An antibody Fv against a Rieske 2Fe-2S domain-containing protein

The starting design is an antibody Fv whose heavy chain (HC) lays its CDR-H3 along a strand near the target's N-terminus, while the light chain (LC) meets neighboring loops. Its target is a Rieske 2Fe-2S domain-containing protein from a Gammaproteobacteria bacterium.

Target: MPEIRVSQLLKEGESIALKEDDQHILLCRIGGKYHAVSNICSHARVLLSKGRLRGTTITCPLHGARFDVTSGKCLGGPAFQDIASYSVSNEDNEIIIATDG

Starting design: VH: QVQLVQSGAEVKETGESLNISCKVSGNSSTNYYISWVRQMPGNGLEWMGRIYYFELNTNYRPSFQGHVTISADKSTSTAYLQWRSLKASDTAMYYCARQGAAIEYKRKKPPLSVIWGQGTMVTVSS VL: EIVMTQSPLTLPVTPGAPASISCRSSQSLEDSEGLTALDWYLQKPGQSPQLLIYLVSNRASGVPDRFSGSGSGTDFTLKISRVEAEDVGVYYCMQRGDLYDFGQGTRLEIK

Here is the predicted structure of the unmutated complex.
């Protein structure tokens, strides 16, 4: 099972951009919980982490497409497709992102 | 194997600028932090701040914010610690340390790896 | 900023005897999901620091199993089951949250 293991804990409202091979993941801490989504805007191949996160909504820096980082749901703008959302768990005080789904 | 090689010892005067470096060799990952840690003579360790190599964003201990600048150059795999104007109280040993943030593995769990440079002694006379 | 307080500050130990170092934080290091980033470092004489234990109880690569870490909330402990001569140095706990805060250090000495 492909996994990304994260040993850096995040504070509330913080996010970290991760790159493994060609896979870009945005890990966020919101509402006391960790969420992981694709860091690639579905409208254009730009990093969402370069945009602005307000509450649960991240706004793509290029054309203003908006996504819910807790689910990957597209909320509007020029994008019309959701972004991938990944399961997040923990083990031995590490954060585990399952990248197969 | 990952190695951190720091620039050589410095002897400076109060008010001078200084830029010390930390070259990371043997590393292919981008998901890591470089931290700078100060150790004043006869004292313990003090974290100053860090840079996240992938996006070059920084985080400082508030007491150092504005006094030092942390940066990195991806083309040379080198992190920097800079002062615009040194104080006598900047006399210390300075370490850089690389901490992995994440590693993808399909078959085994990797341990956290933290690699330290050899240190750069900075002496500031008043 | 979290104040990390170690005790004792100096720990003389007979070779082969156990050793225990305490680290207390000024506030809980546990987040809302129960995760805690508390690490232990050793600085041997004349050397750079080296990681011993990360995330409370995980040994770093190459660290002998005579070293163990435990604790939660505000109270953490590093134990050495049998001290050897190579264990001499200064031990630091460090919380690894928004800032990284070291304890003041515990000097382990052979008596």
């Amino acid at each position: 099972m492909p996994e990304i293991r994260v040993s850096q804990l995040l504070k509330e409202g913080e996010s970290i951009a991760l790159k493994e091979d060609d896979q870009h993941i945005l890990l966020c801490r919101i509402g006391g919980k960790y969420h992981a989504v694709s860091n690639i805007c579905s409208h254009a191949r730009v990093l969402l982490s370069k945009g602005r996160l307000r509450g649960t909504t991240i706004t793509c820096p290029l054309h203003g497409a908006r996504f819910d980082v807790t689910s990957g749901k597209c909320l509007g703008g020029p994008a019309f497709q959701d972004i991938a959302s990944y399961s997040v768990s923990n083990e031995d005080n590490e954060i585990i992102i399952a990248t197969d789904g | 194997q990952v190695q951190l090689v720091q620039s050589g010892a410095e002897v400076k005067e109060t008010g001078e600028s200084l830029n010390i470096s930390c070259k990371v060799s043997g590393n292919s990952s981008t998901n890591y932090y470089i931290s700078w840690v100060r150790q004043m003579p006869g004292n313990g360790l003090e974290w100053m701040g860090r840079i996240y190599y992938f996006e070059l964003n920084t985080n400082y201990r508030p007491s150092f914010q504005g006094h030092v600048t942390i940066s990195a150059d991806k083309s040379t795999s080198t992190a920097y610690l800079q002062w615009r104007s040194l104080k006598a109280s900047d006399t210390a040993m300075y370490y850089c340390a690389r901490q992995g943030a994440a590693i993808e593995y399909k078959r085994k769990k990797p341990p956290l790896s933290v690699i330290w440079g050899q240190g750069t002694m900075v002496t500031v006379s008043s | 900023e979290i104040v990390m307080t170690q005790s004792p500050l100096t720990l003389p130990v007979t070779p082969g005897a156990p050793a225990s170092i305490s680290c207390r934080s000024s506030q809980s290091l546990e987040d809302s999901e129960g995760l805690t980033a508390l690490d232990w470092y050793l600085q041997k004489p004349g050397q750079s620091p080296q990681l011993l234990i990360y995330l409370v109880s995980n040994r770093a690569s190459g660290v002998p199993d005579r070293f163990s870490g435990s604790g939660s909330g505000t109270d953490f402990t590093l134990k050495i089951s049998r001290v050897e001569a190579e264990d001499v140095g200064v031990y630091y706990c460090m919380q690894r949250g928004d800032l990284y805060d070291f304890g003041q250090g515990t000097r382990l000495e052979i008596k």

Numbering is sequential along each chain. HC Ala101, Ile103 and Tyr105 pair backbone to backbone with target Ser7, Arg5 and Glu3, and LC Asp31 and Asp98 form salt bridges with target Arg29 and Lys11. All structures and binding effects here are computed, and none has been tested experimentally. Each mutant builds on the current lead, and its replacements carry forward only if it ranks higher.

We begin with HC p.Tyr33Lys + HC p.Tyr52Trp. Tyr33 rests on target Gln8, while Tyr52 lies against target Ile16 and hydrogen-bonds to the Ala17 backbone. Compared with the starting design, binding is predicted to be far worse. No reliable pose emerges, so the cause is unclear.

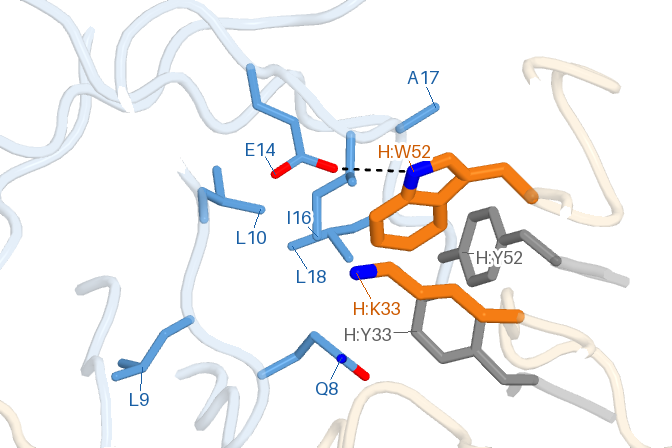
HC p.Tyr33Lys + HC p.Tyr52Trp near target Gln8, Ile16 and Ala17, with old side chains gray, new ones orange and target residues blue. In every panel, a dashed line is a polar contact in that particular model; the description keeps to bonds found in a majority of the models.

In HC p.Ala102Pro + HC p.Tyr105Arg, the alanine touches target Val6 and Leu18, and the tyrosine pairs with the Glu3 backbone. In this model, the change appears to weaken binding. Arg105 finds a salt bridge with target Asp21 but loses the backbone pairing, Pro102 leaves Leu18, and hydrogen bonds to target Ser7, Gln8 and Glu20 disappear. Proline's rigidity may distort the paired stretch.

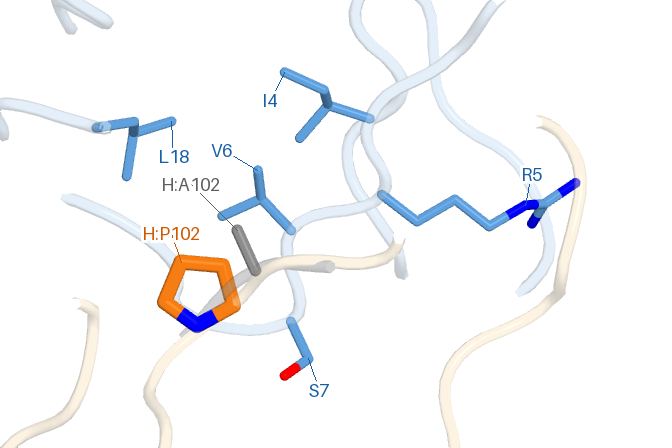
HC p.Ala102Pro beside target Val6 and Leu18.

Next is HC p.Tyr52Phe + HC p.Ala101Phe, changing the tyrosine on target Ile16 and Ala17 and the alanine paired with Ser7. This mutant is a stronger predicted binder and becomes the current lead. Phe52 gives up the hydrogen bond to Ala17, while Phe101 keeps its pairing and spreads over target Gln8, Ile16 and Leu18. Covering that largely hydrophobic patch plausibly helps, though neither replacement is tested alone.

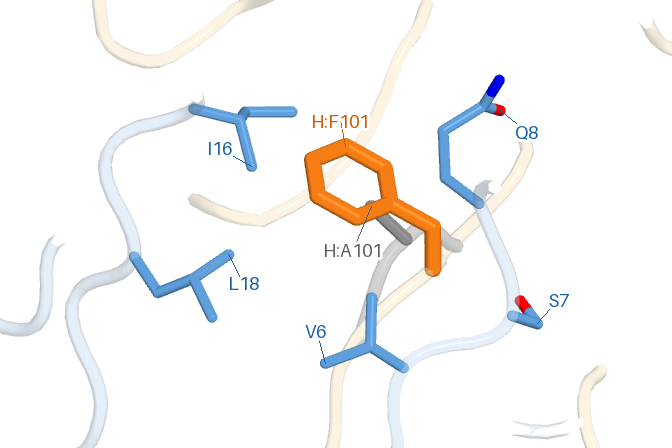
HC p.Ala101Phe among target Gln8, Ile16 and Leu18.

HC p.Arg50Ile + LC p.Ser32Leu replaces an arginine grazing target Gln8 and a serine hydrogen-bonded to target Arg29 and the Gly32 backbone. Its computed binding is judged far worse. Ile50 makes no lasting contact, and Leu32 only leans on Gly32. Neither side chain can hydrogen-bond, which may be costly at these polar sites.

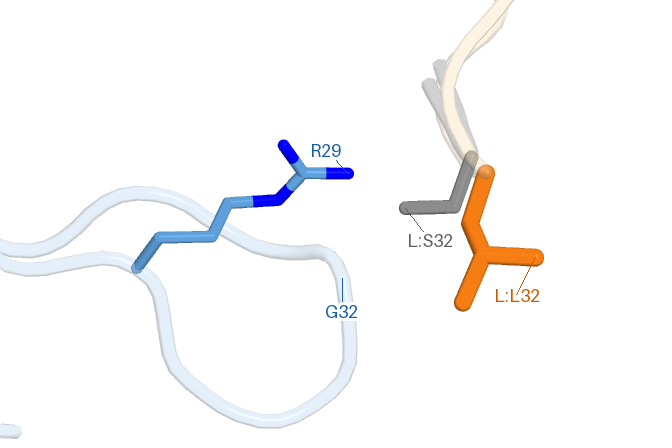
LC p.Ser32Leu beside target Arg29 and Gly32.

With HC p.Thr30Tyr + LC p.Leu35Ile, the threonine brushes target Lys19 and the leucine sits against target Leu9 and Asn90. The model suggests much poorer binding. The complex cannot be placed with confidence, leaving no contacts to explain why.

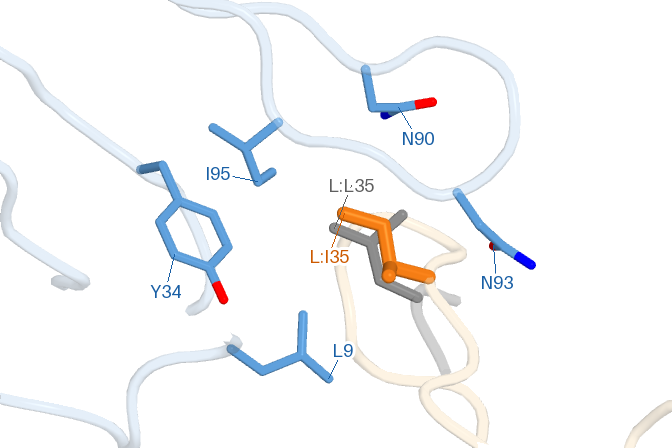
LC p.Leu35Ile near target Leu9 and Asn90.

In HC p.Gln99Pro + HC p.Tyr105Asp, the glutamine hydrogen-bonds to target Gln8, and the tyrosine pairs with target Glu3 while covering Glu3 and Arg5. The mutant is a far weaker predicted binder, with no dependable pose. Proline might bend the loop, or aspartate might repel Glu3.

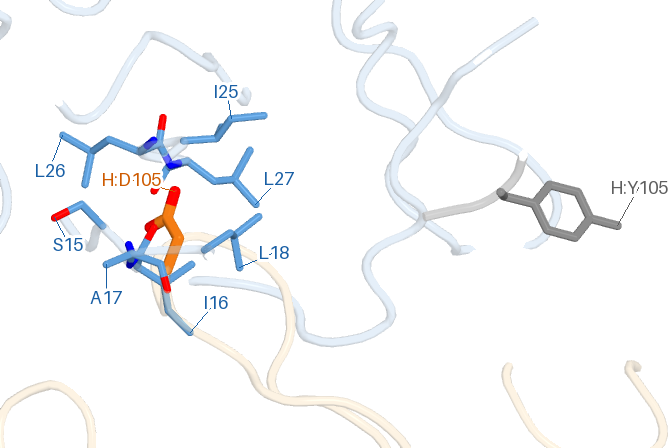
HC p.Tyr105Asp laid onto the earlier design's pose, with target Ile16, Ala17 and Leu18 drawn.

HC p.Glu55Arg + HC p.Lys106Gly changes a glutamate that hydrogen-bonds to target Ser49 and touches Lys50, plus a lysine without regular contacts. Against the current lead, predicted binding is far worse. The pose is uncertain, although placing a positive charge beside target Lys50 is a plausible liability.

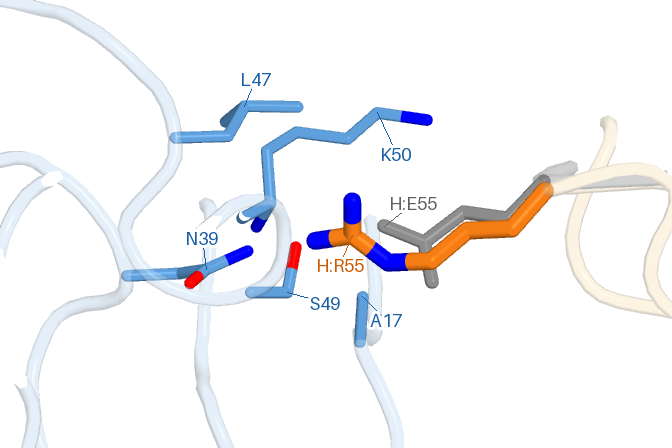
HC p.Glu55Arg laid onto the earlier design's pose, near target Ser49 and Lys50.

Now consider HC p.Tyr33Trp + LC p.Leu55Val. The tyrosine contacts target Gln8, and the leucine nestles against target Ser7, Asn93 and Glu94, bonding to Asn93 through its backbone. In the model, binding falls sharply. No trustworthy arrangement results, so neither replacement can be singled out.

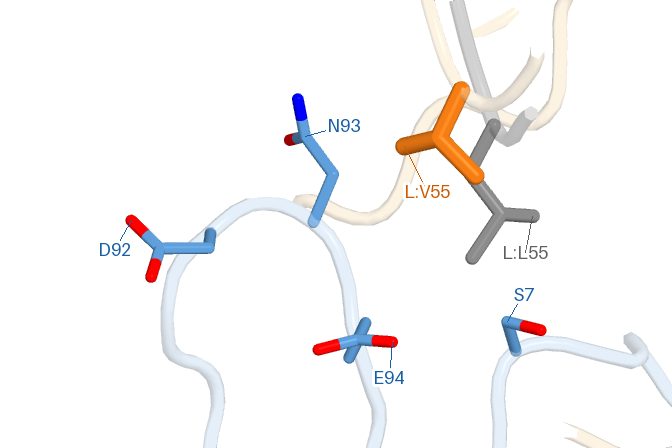
LC p.Leu55Val near target Ser7, Asn93 and Glu94.

In HC p.Glu104Tyr + HC p.Pro111Arg, the glutamate touches target Glu20 and bonds to it through its backbone, with its charge near both Glu20 and Asp21. The proline has no steady partner. This mutant is a stronger predicted binder and takes over as the current lead. Tyr104 lies across target Pro2, Ile4 and Glu20, and HC Tyr105 gains hydrogen bonds to Glu3 and Arg5. Relief of repulsion and added packing are likely reasons, though Arg111, also without a steady partner, could act indirectly.

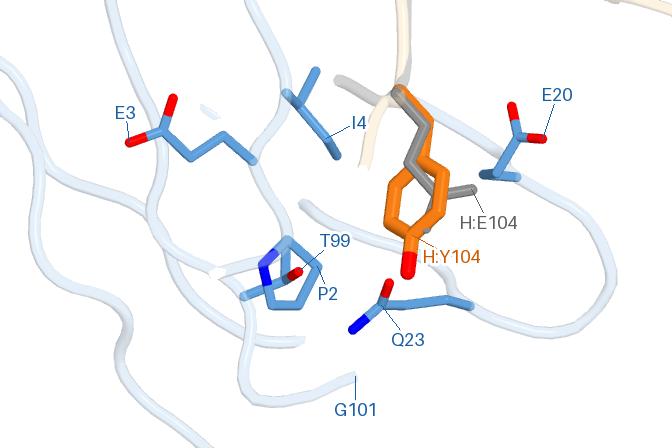
HC p.Glu104Tyr beside target Pro2, Ile4 and Glu20.

HC p.Ala102Val + LC p.Ser32Asn alters an alanine in light contact with target residues 4 to 6 and Leu18, and the serine bonded to target Arg29 and Gly32. Its modeled binding is judged worse. Val102 presses against Ile4 and Leu18, but Asn32 loses both hydrogen bonds, and HC Lys109 loses a salt bridge to target Glu91. The added packing apparently does not compensate.

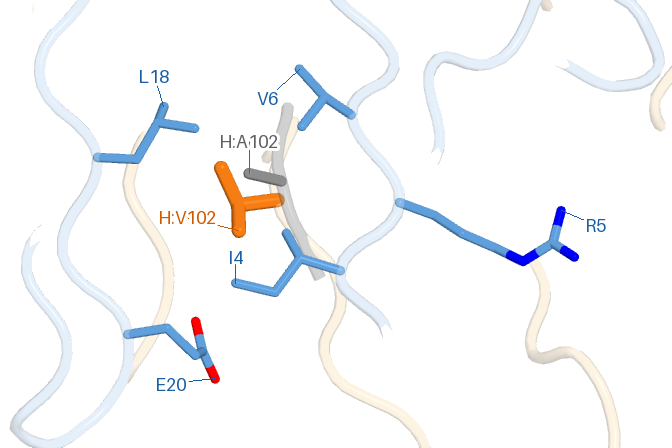
HC p.Ala102Val near target Ile4 and Leu18.

HC p.Glu55Leu + HC p.Phe101Asn replaces the glutamate at target Ser49 and Lys50 and the ring over Gln8, Ile16 and Leu18. The model predicts far weaker binding and settles on no clear pose. A polar site receives a greasy side chain and a greasy site a polar one, and either mismatch could matter.

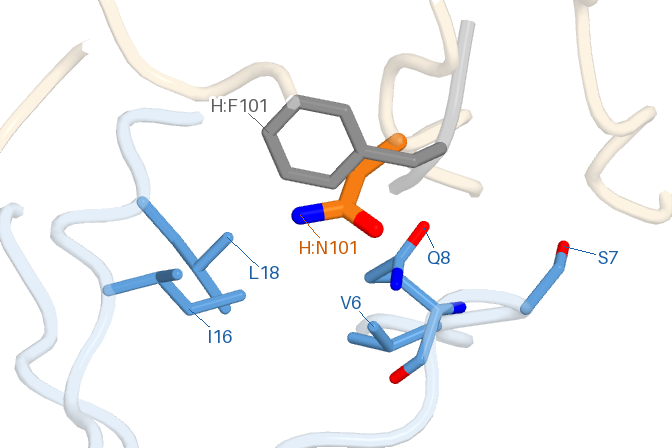
HC p.Phe101Asn near target Gln8, Ile16 and Leu18.

In HC p.Phe52Tyr + HC p.Gly100Pro, the phenylalanine rests on target Ile16 and Ala17, and the glycine skims Ser7. This mutant is a stronger predicted binder and is the new current lead. The restored Tyr52 again hydrogen-bonds to the Ala17 backbone, while HC Thr30 and Tyr33 gain bonds to target Lys19 and Gln8, although some other contacts lapse. Pro100 still only skims Ser7, so any contribution may come from stiffening the loop.

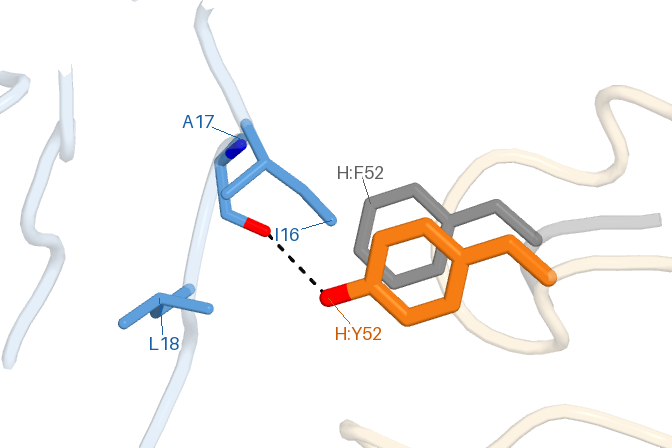
HC p.Phe52Tyr beside target Ile16 and Ala17.

HC p.Lys106Leu + LC p.Glu33Trp changes residues touching target Pro2 and Gly32, respectively. Its binding is predicted to be worse. Leu106 stays on Pro2, and Trp33 reaches target Tyr34, Val88, Ser89 and Asn90. The contacts are broader, so they do not explain the decline.

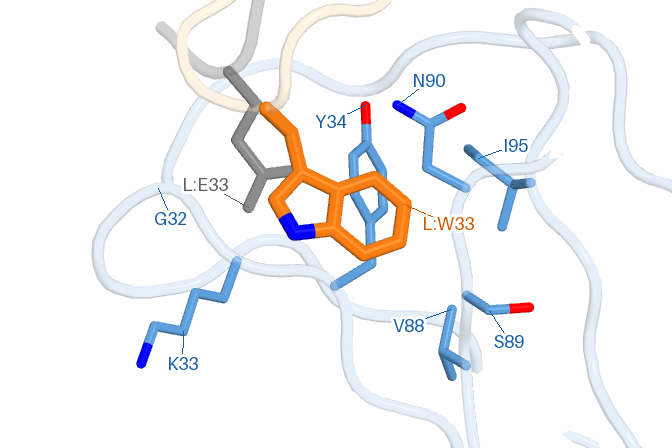
LC p.Glu33Trp near target Tyr34, Val88, Ser89 and Asn90.

In HC p.Tyr33Asp + LC p.Glu33Lys, the tyrosine packs against and hydrogen-bonds to target Gln8, and the glutamate touches Gly32. In this model, binding appears to weaken. HC Asp33 scarcely reaches Gln8, and LC Lys33 only grazes target Arg29 and Gly32. Losing the ring's grip, or bringing a positive charge toward Arg29, could account for it.

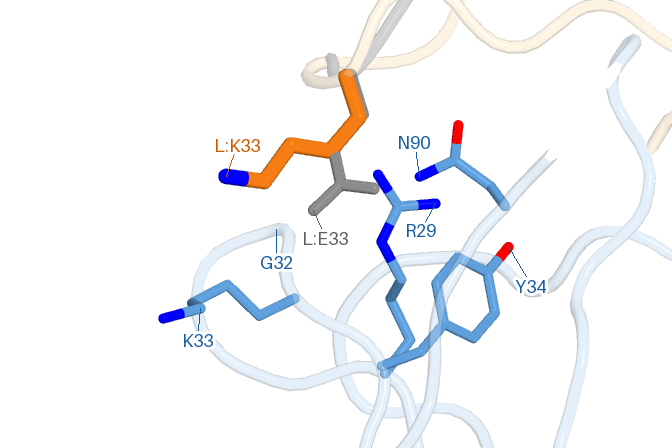
LC p.Glu33Lys near target Arg29 and Gly32.

HC p.Ala102Gly + LC p.Asp98Glu replaces the alanine on target Leu18 and the aspartate salt-bridged to Lys11. The mutant is predicted to bind about equally well, so the current lead stays. Glu98 preserves the bridge, suggesting that charge matters more than length there. Gly102 loosens its contact, perhaps offset by HC Phe101 reaching target Val6 and Leu10.

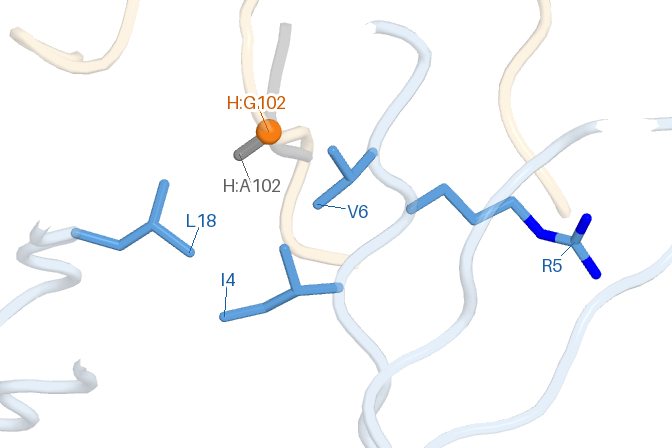
HC p.Ala102Gly near target Val6 and Leu18.

With HC p.Phe101Leu + LC p.Leu35Ile, the phenylalanine covers target Gln8, Ile16 and Leu18, and the leucine contacts Leu9 and Asn90. Computed binding is judged worse. Ile35 adds target Asn93 and Ile95, but Leu101 no longer reaches Leu18. The smaller side chain may underfill that patch, although both mutants carrying Ile35 also fare poorly.

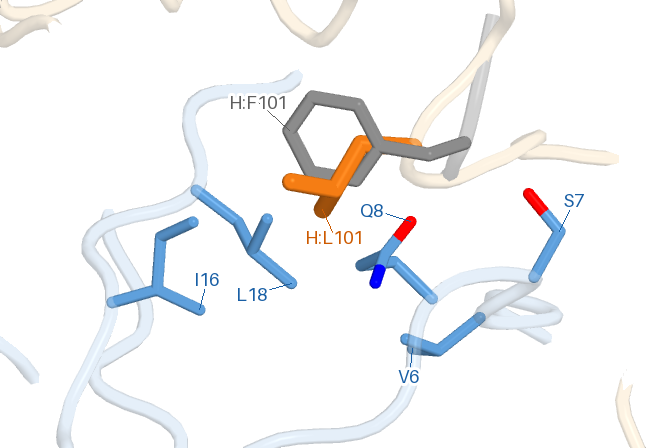
HC p.Phe101Leu near target Gln8, Ile16 and Leu18.

HC p.Tyr104Arg + HC p.Tyr105Arg exchanges the ring on target Pro2, Ile4 and Glu20 and the ring on Glu3 and Arg5. The model finds binding essentially unchanged, and the current lead is kept. Arg104 forms a salt bridge with target Asp21 and hydrogen bonds with Gln23 and Thr99. Arg105 keeps the backbone pairing and bridges to Glu3, but approaches the positive Arg5. New electrostatic contacts seem to balance the lost aromatic packing.

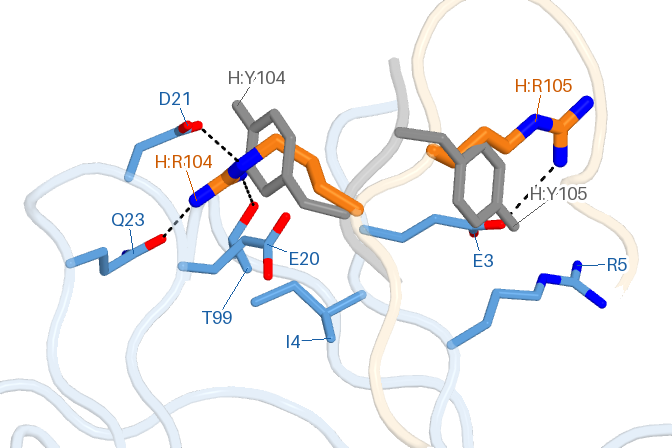
HC p.Tyr104Arg + HC p.Tyr105Arg near target Glu3, Arg5, Glu20 and Asp21.

In HC p.Ile103Asp + LC p.Ser32Asp, the isoleucine pairs with the target Arg5 backbone and the serine hydrogen-bonds to Arg29. This mutant is a weaker predicted binder. The pairing survives and Asp32 bridges to Arg29, but Asp103 lies near target Glu20 and Asp32 near Glu12. Repulsion probably outweighs the new bridge, and HC Tyr105 also loses its side-chain hydrogen bonds.

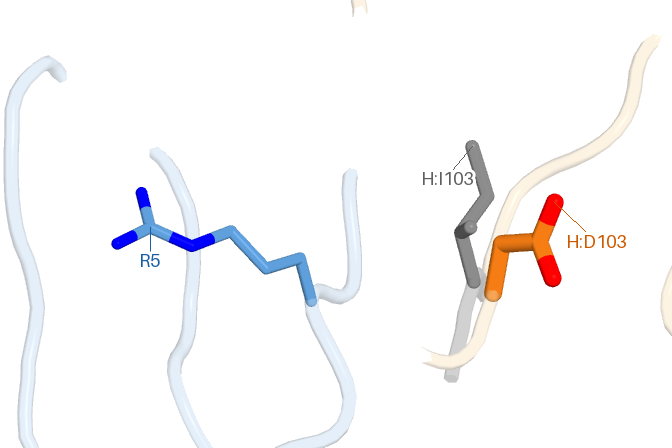
HC p.Ile103Asp beside target Arg5.

The best design overall carries HC p.Gly100Pro + HC p.Ala101Phe + HC p.Glu104Tyr + HC p.Pro111Arg, with HC Tyr52 restored. It is predicted to bind far better than the starting design, through a confidently modeled interface.

Final design: VH: QVQLVQSGAEVKETGESLNISCKVSGNSSTNYYISWVRQMPGNGLEWMGRIYYFELNTNYRPSFQGHVTISADKSTSTAYLQWRSLKASDTAMYYCARQPFAIYYKRKKPRLSVIWGQGTMVTVSS VL: EIVMTQSPLTLPVTPGAPASISCRSSQSLEDSEGLTALDWYLQKPGQSPQLLIYLVSNRASGVPDRFSGSGSGTDFTLKISRVEAEDVGVYYCMQRGDLYDFGQGTRLEIK

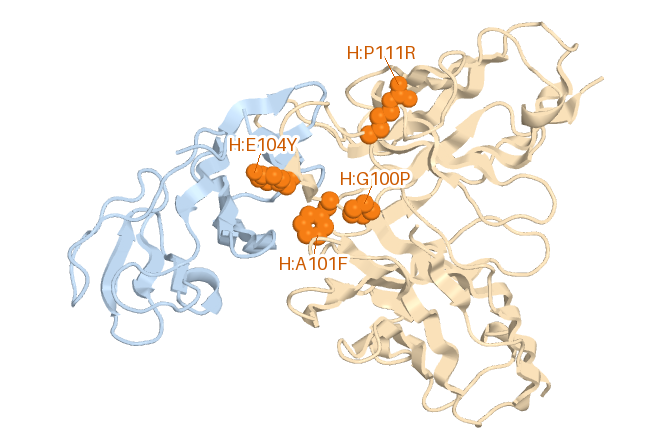
The final complex, target pale blue and binder pale orange, with side chains that differ from the start as orange spheres.

So what does this target want? Since replacements always come in pairs, individual preferences remain inferences. The predictions favor a CDR-H3 that pairs with the target backbone at Glu3, Arg5 and Ser7, with a large aromatic at HC 101 over target Ile16 and Leu18, a small residue at HC 102, and tyrosines, or arginines together, at HC 104 and 105. Around that core, they favor tyrosines at HC 33 and 52 for packing and hydrogen bonding, glutamate at HC 55 facing target Lys50, serine at LC 32 facing Arg29, leucines at LC 35 and 55, and an acid at LC 98 facing Lys11. They argue against acids at HC 103 to 105, near target Glu3, Glu20 and Asp21, against trading hydrogen-bonding side chains for greasy ones at polar sites, and against assuming that more contact means tighter predicted binding.